# Editing a nanobody against a VOC domain-containing protein

The surface this nanobody covers is a stretch of β-strands and flanking loops, where aromatic and aliphatic side chains lie among glycines and glutamates. It belongs to a VOC domain-containing protein from the Terrabacteria group. All structures and binding outcomes here are computed, not measured.

Target sequence: MTTPYPKTPIKNLVGGVFVPVRNLEKAKQWYKNIFGLEGGEEYFGHIFVVPMEGTAGLVLDTMPQWRKENGDIPTYQAPSIQFLTRNIQASYQFMKENNVELVTEIQDDYYFVFKDLDGNLLMICKSND

Starting nanobody: EVQLVESGGGLVQPGRSLTLSCAASGFLVEEFIMTWYRQAPGKQRELVAFIFKDVSTPADSVKGRFTISRDNAKNSIYLQMNSLRPEDTALYYCAAKQVYKKPGEENKTYWGQGTQVTVSS

Predicted complex (target, then binder):
């Protein structure tokens, strides 16, 4: 209830989430196909604004300033983003049928971990409707 | 009706600052990808910066000098231009584009009329 500490200039708001990808066109197409998305927009040759709902912006980014000399990009090595579903079983089967790399089985009838095209570890989670 | 009205352009000396404004009506700026473009005489129009939600990026050519921002209460976006150079002289346009495509809806880009920025001694 109370805020016992000095006011910070940092807003209490997640502004955006960046997903590192190696090839923007391939990653854009993968995300649009797997999540059934239409729209979105590329900027500056390295950013794709993902047309997903939510307060935070979600973007795919080739991260040209953060790549190693060999071109490698640091991907998420632990599950970092939850995507929601109303049907966890159907989502798991959909991922299998579309040859998505599944890292776990469905855990606790609640979530599973998968890899996107570039190997980022992400989650599908059952929503609480 | 969708409208975008730019303002804040003018004649300034090199090294000075200027703030451009773009007031929007007919839609909410937080729901669209908002952009600033510029076009210098005899050149193609170039993207200067975009903002969607709170994700924003300026073009490499102006990075560190220009900042795009949004004020939802005024339904407006801004371009803060610092350390202006003669090569920044251009007609600056505000644009808006939907990111969420609904079935049967065309993706349209809406443009303002532009505001002139001239950087000269």
């Amino acid at each position: 209830m109370t805020t016992p500490y000095p006011k910070t200039p940092i807003k209490n708001l997640v502004g955006g989430v960046f997903v590192p990808v190696r090839n923007l066109e391939k990653a854009k197409q993968w995300y649009k196909n797997i999540f059934g998305l239409e729209g979105g927009e590329e900027y500056f040759g390295h950013i794709f604004v993902v047309p997903m709902e939510g307060t935070a912006g979600l973007v795919l980014d080739t991260m040209p300033q953060w790549r190693k000399e060999n071109g490698d990009i640091p991907t998420y090595q632990a599950p970092s983003i939850q995507f929601l579903t109303r049907n966890i079983q159907a989502s798991y089967q959909f991922m299998k049928e579309n040859n998505v790399e599944l890292v776990t089985e469905i855990q606790d009838d609640y979530y599973f971990v998968f890899k996107d095209l570039d190997g980022n570890l992400l989650m599908i989670c059952k929503s609480n409707d | 009706e969708v409208q975008l009205v730019e303002s804040g352009g003018g004649l300034v000396q090199p090294g000075r600052s200027l703030t451009l404004s773009c007031a929007a009506s007919g839609f909410l700026v937080e729901e669209f990808i908002m952009t600033w473009y510029r076009q210098a005489p005899g050149k193609q129009r170039e993207l200067v910066a975009f903002i969607f939600k709170d994700v924003s990026t300026p073009a490499d050519s102006v990075k560190g000098r220009f900042t795009i921002s949004r004020d939802n209460a005024k339904n407006s976006i801004y371009l803060q231009m610092n350390s202006l150079r003669p090569e920044d002289t251009a007609l600056y346009y505000c644009a808006a584009k939907q990111v969420y495509k609904k079935p049967g809806e065309e993706n349209k880009t809406y443009w303002g009329q532009g505001t002139q920025v001239t950087v000269s001694s």

Residues are numbered sequentially along each chain, not by an antibody scheme. Each step edits the parent, meaning the best design so far, and is compared with it.

## Step 1: D54E+V99L+Y100F

For D54E+V99L+Y100F, the predicted verdict is a loss. In the parent, Asp54 of CDR2 touches target Gly15. In CDR3, Val99 and Tyr100 rest against target Pro51 and hydrogen-bond to the target backbone at Gly40 and Met52, respectively. The edits are conservative, yet the variant has no reliable pose, so contacts cannot explain the loss.

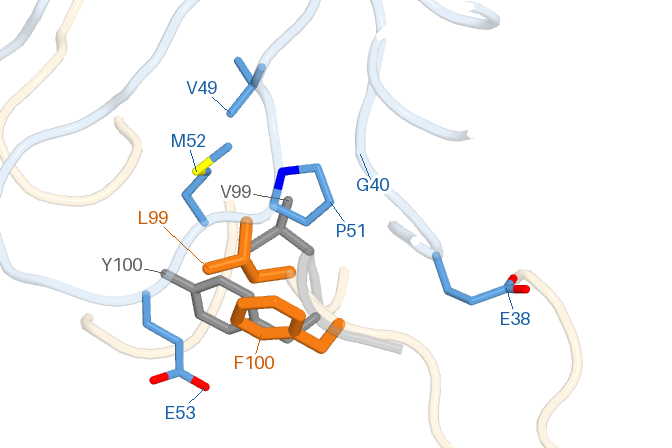
Y100F and V99L near target Gly40, Pro51 and Met52, with old side chains gray, new ones orange and target residues blue. Dashes in these pictures mark polar contacts in a single prediction; the text goes by what most predictions agree on, which may be fewer bonds.

## Step 2: F52W+V55I

The expected effect of F52W+V55I is that binding gets stronger. In CDR2, Trp52 keeps the contact with target Val49. Ile55 retains valine's contacts with target Phe18, Gly57 and Val59 and also reaches Gly16. Larger nonpolar side chains may fit this patch more closely, although neither edit can be credited alone. Binder Tyr100 loses its hydrogen bond to target Met52, but the variant becomes the parent.

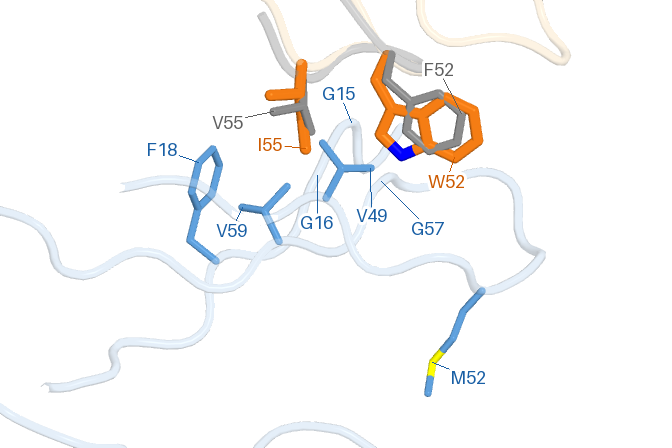
V55I and F52W with target Gly16, Phe18, Val49 and Val59.

## Step 3: T35M+F50L

For the T35M+F50L variant, predicted binding strength shrinks sharply. The parent's Phe50, in CDR2, lies against a hydrophobic cluster of target Tyr43, Phe44, Ile47 and Val49, while Thr35 of CDR1 also meets Tyr43. The variant cannot be placed with confidence. Leucine may cover the cluster less well than a ring, or methionine may crowd it.

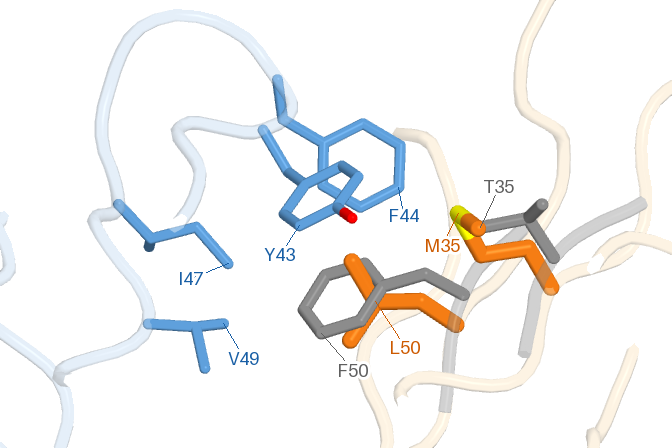
F50L and T35M beside target Tyr43, Phe44, Ile47 and Val49.

## Step 4: F50S+D54E

Introduced into the binder, F50S+D54E gives a modelled affinity that is severely compromised. No dependable pose emerges. Small, polar serine probably cannot replace phenylalanine on the hydrophobic cluster, though the longer acid near target Gly15, also present in step 1, may contribute.

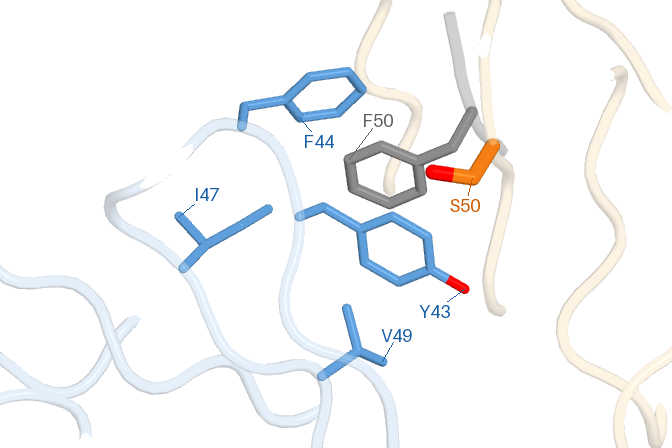
F50S facing target Tyr43, Phe44, Ile47 and Val49.

## Step 5: I55R+K97R

I55R+K97R makes predicted binding much weaker. The parent's Ile55 occupies the nonpolar patch at target Phe18 and Val59, and Lys97 of CDR3 forms a salt bridge with target Glu41. Arginine preserves the charge at 97 but introduces one at 55, where burying it would be costly. That seems the likelier problem, although the new contacts are uncertain.

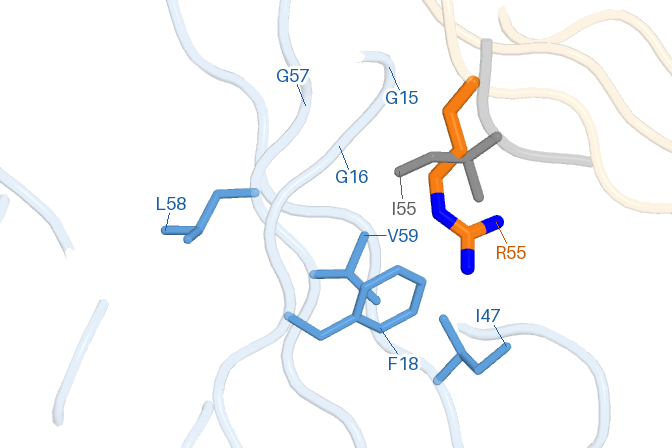
I55R among target Gly16, Phe18, Gly57 and Val59.

## Step 6: W52T+K101N

The computed verdict on W52T+K101N is a large loss. In the parent, Trp52 leans on target Val49, and Lys101 of CDR3 pairs with target Glu38. Threonine offers far less nonpolar surface, and asparagine has no charge. Without a trustworthy pose or separate edits, these effects cannot be told apart.

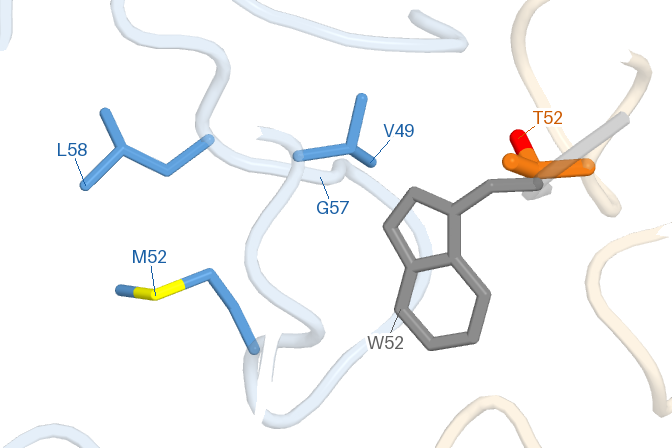
W52T near target Val49, Met52, Gly57 and Leu58.

## Step 7: T35W+K53R+I55W

The expected effect of T35W+K53R+I55W is that binding gets far weaker. The parent's Thr35 meets target Tyr43, Lys53 of CDR2 hydrogen-bonds to the backbone of target Gly54, and Ile55 sits against the target's strands. The variant finds no convincing pose, perhaps because tryptophan is too bulky at either site.

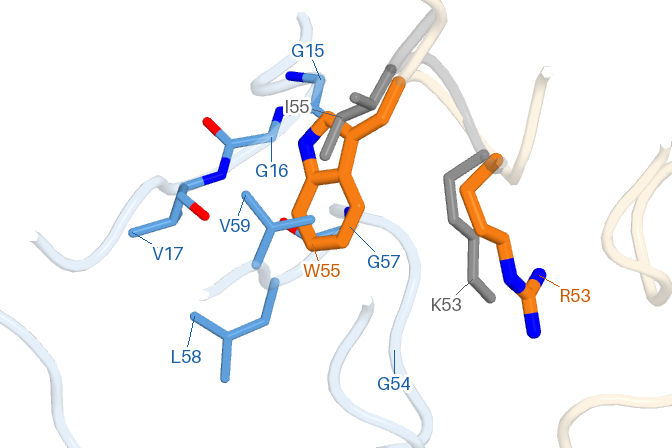
I55W and K53R, laid onto the parent's pose, with target Gly16, Gly54, Gly57 and Val59.

## Step 8: F50I+Y100D

For the F50I+Y100D variant, modelled binding strength shrinks greatly. Its placement is unresolved. Isoleucine keeps binder position 50 hydrophobic but lacks the flat ring that covers the cluster. Aspartate replaces the tyrosine resting on target Pro51 and may be repelled by nearby target Glu53.

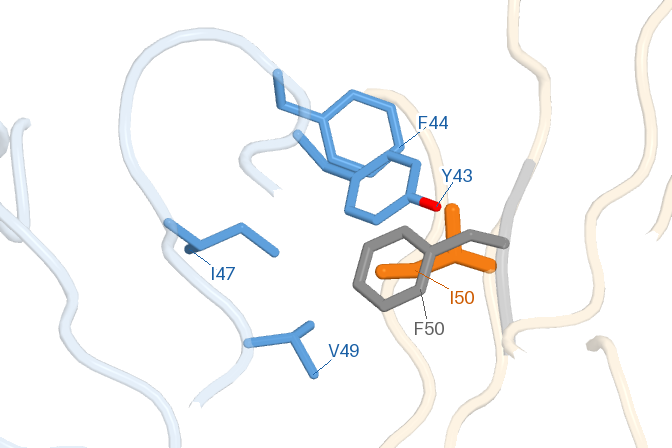
F50I against target Tyr43, Phe44, Ile47 and Val49.

## Step 9: D54Y+A59L

Introduced into CDR2, D54Y+A59L gives a predicted affinity that is compromised. Binder Tyr54 keeps the contact with target Gly15 and adds Leu13 and Thr55, while binder Leu59 touches target Phe44 as alanine does. Binder Lys53 even gains hydrogen bonds to the target backbone at Met52 and Ala56. These contacts do not explain the loss: a busier interface is not necessarily a better one.

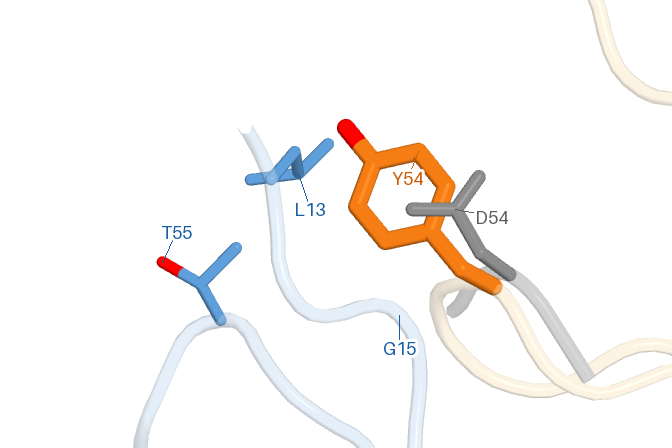
D54Y with target Leu13, Gly15 and Thr55.

## Step 10: I33L+F50L

I33L+F50L makes computed binding much weaker. The parent's Ile33, in CDR1, shares target Tyr43 and Val49 with binder Phe50. Both replacements remain hydrophobic, yet no reliable pose results, suggesting that shape matters here as well as nonpolar character.

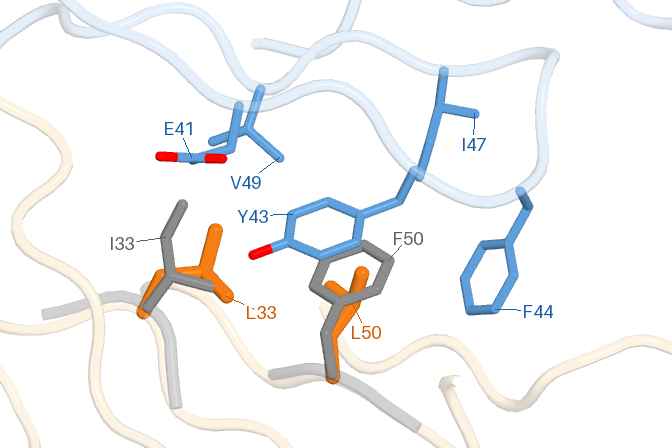
F50L and I33L near target Tyr43, Phe44 and Val49.

## Step 11: T57V+N107R

For T57V+N107R, the predicted verdict is a gain. In CDR2, Val57 swaps threonine's hydroxyl for a methyl, keeping the contact with target Phe44 and adding Ile47. In CDR3, Asn107 has no lasting contact, whereas Arg107 lies against target Gly39, hydrogen-bonds to the Gly40 backbone and forms a salt bridge with Glu41. Binder Lys53 also gains a hydrogen bond to the backbone of target Met52.

Either edit could drive the gain, since one matches a hydrophobic surface and the other an acidic one. Both are carried forward.

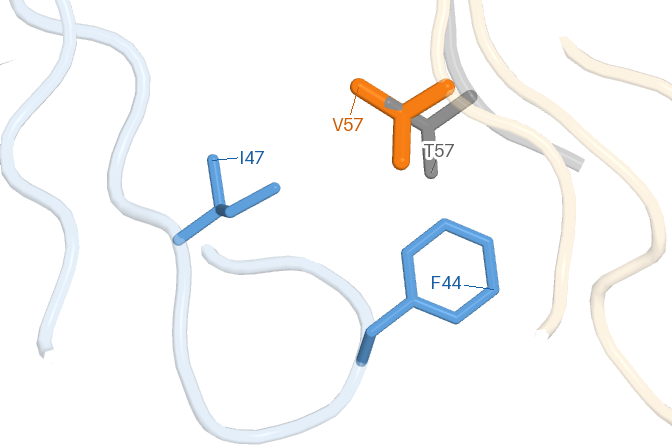
T57V beside target Phe44 and Ile47.

## Step 12: K53Y+I55M

The expected effect of K53Y+I55M is that binding gets far weaker. The parent's Lys53 donates hydrogen bonds to the target backbone at Met52 and Gly54, which a rigid tyrosine is unlikely to reproduce. Flexible methionine may also fit the patch at target Phe18 less snugly than branched isoleucine. No dependable pose is available to check either idea.

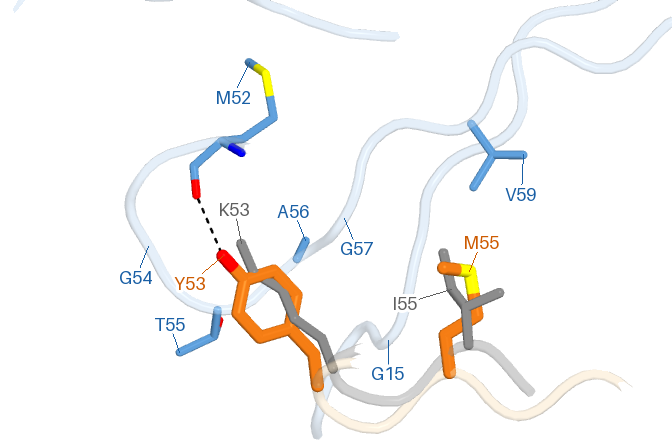
I55M and K53Y with target Met52, Gly54, Gly57 and Val59.

## Step 13: D54S+I55S

For the D54S+I55S variant, predicted binding strength shrinks steeply. Its contacts cannot be assigned confidently. Serine at binder position 55 probably gives up much of the packing against target Phe18 and Val59, and the effect of trimming binder Asp54 beside target Gly15 is unknown.

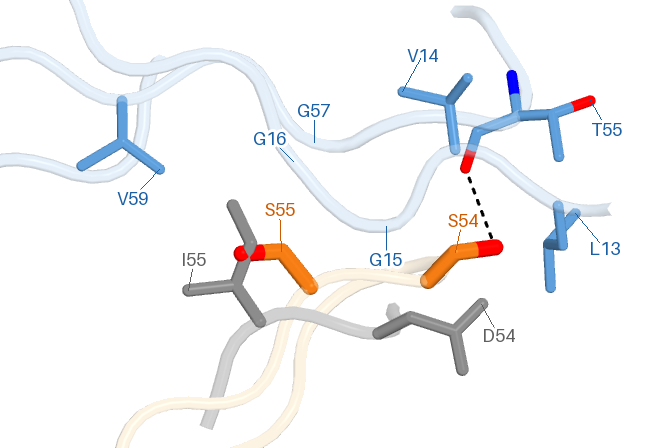
I55S and D54S near target Gly15, Gly16, Gly57 and Val59.

## Step 14: I55T+V99Y

Introduced into the binder, I55T+V99Y gives a computed affinity that is badly compromised. The pose is again uncertain. Threonine retains branching but brings a hydroxyl to a nonpolar patch. Tyrosine may be too large where binder Val99 meets target Pro51 and pairs backbone to backbone with target Gly40.

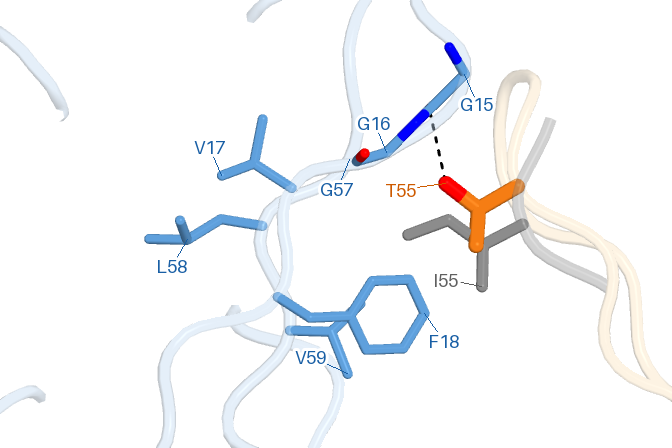
I55T among target Gly16, Phe18, Gly57 and Val59.

## Step 15: Y100R+K101A+P103G

Y100R+K101A+P103G makes predicted binding stronger. The parent's Tyr100 rests on target Pro51 and Met52 and hydrogen-bonds to the latter's backbone. Arg100 instead bonds to the backbone of target Pro51 and forms a salt bridge with Glu53. Binder Ala101 gives up lysine's contact with target Glu38, and position 103 makes no persistent contact before or after.

The new charge pair is a plausible cause, though altered CDR3 flexibility could also help. All three edits enter the parent.

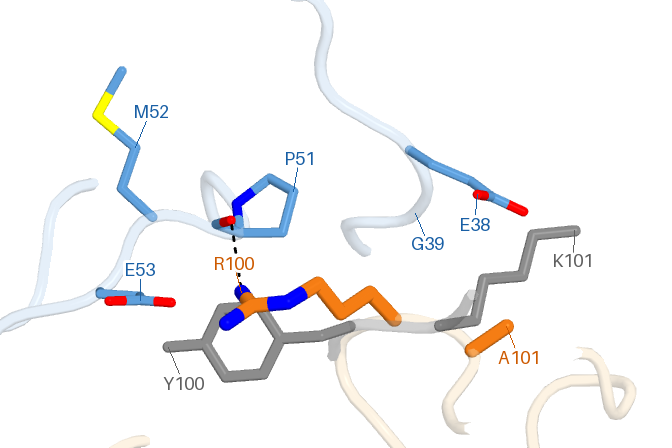
Y100R and K101A with target Glu38, Pro51, Met52 and Glu53.

## Step 16: V57A+P58Y

The computed verdict on V57A+P58Y is neutral. In CDR2, Ala57 still touches target Phe44 but no longer Ile47, and Tyr58 only grazes target Phe44, as proline does. Binder Ala59 loses its contact with the same ring. This edge of the interface appears tolerant, and the parent is retained.

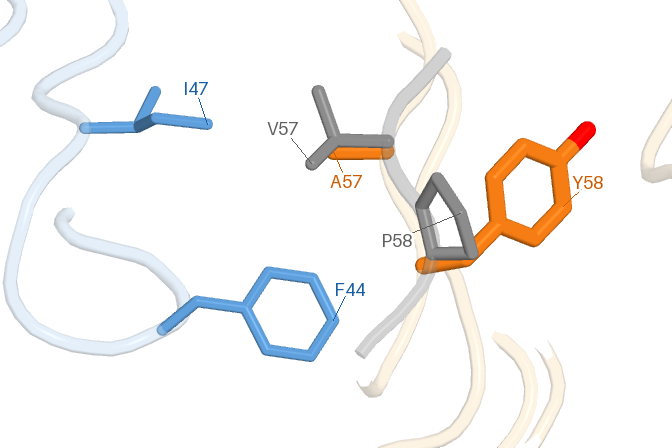
V57A and P58Y beside target Phe44 and Ile47.

## The resulting design

The best design comes from step 15 and carries F52W+V55I+T57V+Y100R+K101A+P103G+N107R. It is predicted to bind far better than the starting nanobody, with a confidently modelled interface.

Final sequence: EVQLVESGGGLVQPGRSLTLSCAASGFLVEEFIMTWYRQAPGKQRELVAFIWKDISVPADSVKGRFTISRDNAKNSIYLQMNSLRPEDTALYYCAAKQVRAKGGEERKTYWGQGTQVTVSS

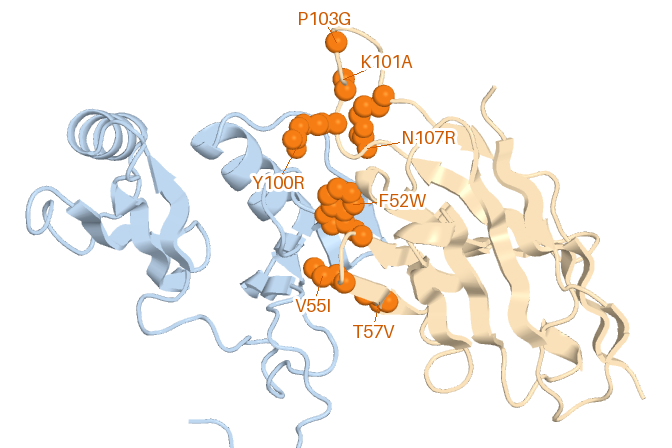
The final complex, with the target pale blue, the binder pale orange and side chains that differ from the start as orange spheres.

## What this target wants

The predictions favor a hydrophobic core built on CDR2. Binder Phe50 covers target Tyr43, Phe44, Ile47 and Val49, supported by binder Ile33, Thr35, Leu47, Trp52 and Val57. Binder position 55 suits a branched aliphatic side chain such as isoleucine, facing target Phe18 and Val59.

Around that core, they favor positive charges and hydrogen bonds to the target backbone. Binder Lys97 and Arg107 pair with target Glu41, and binder Arg100 with target Glu53, while binder Lys53 and Val99 engage the backbone. The binder's lysine at 101 appears dispensable.

They disfavor replacing Phe50 with leucine, isoleucine or serine, and putting a polar, charged, bulky or unbranched residue at 55. Every such variant fares far worse, though each carries other edits too, so the advice rests on recurring patterns.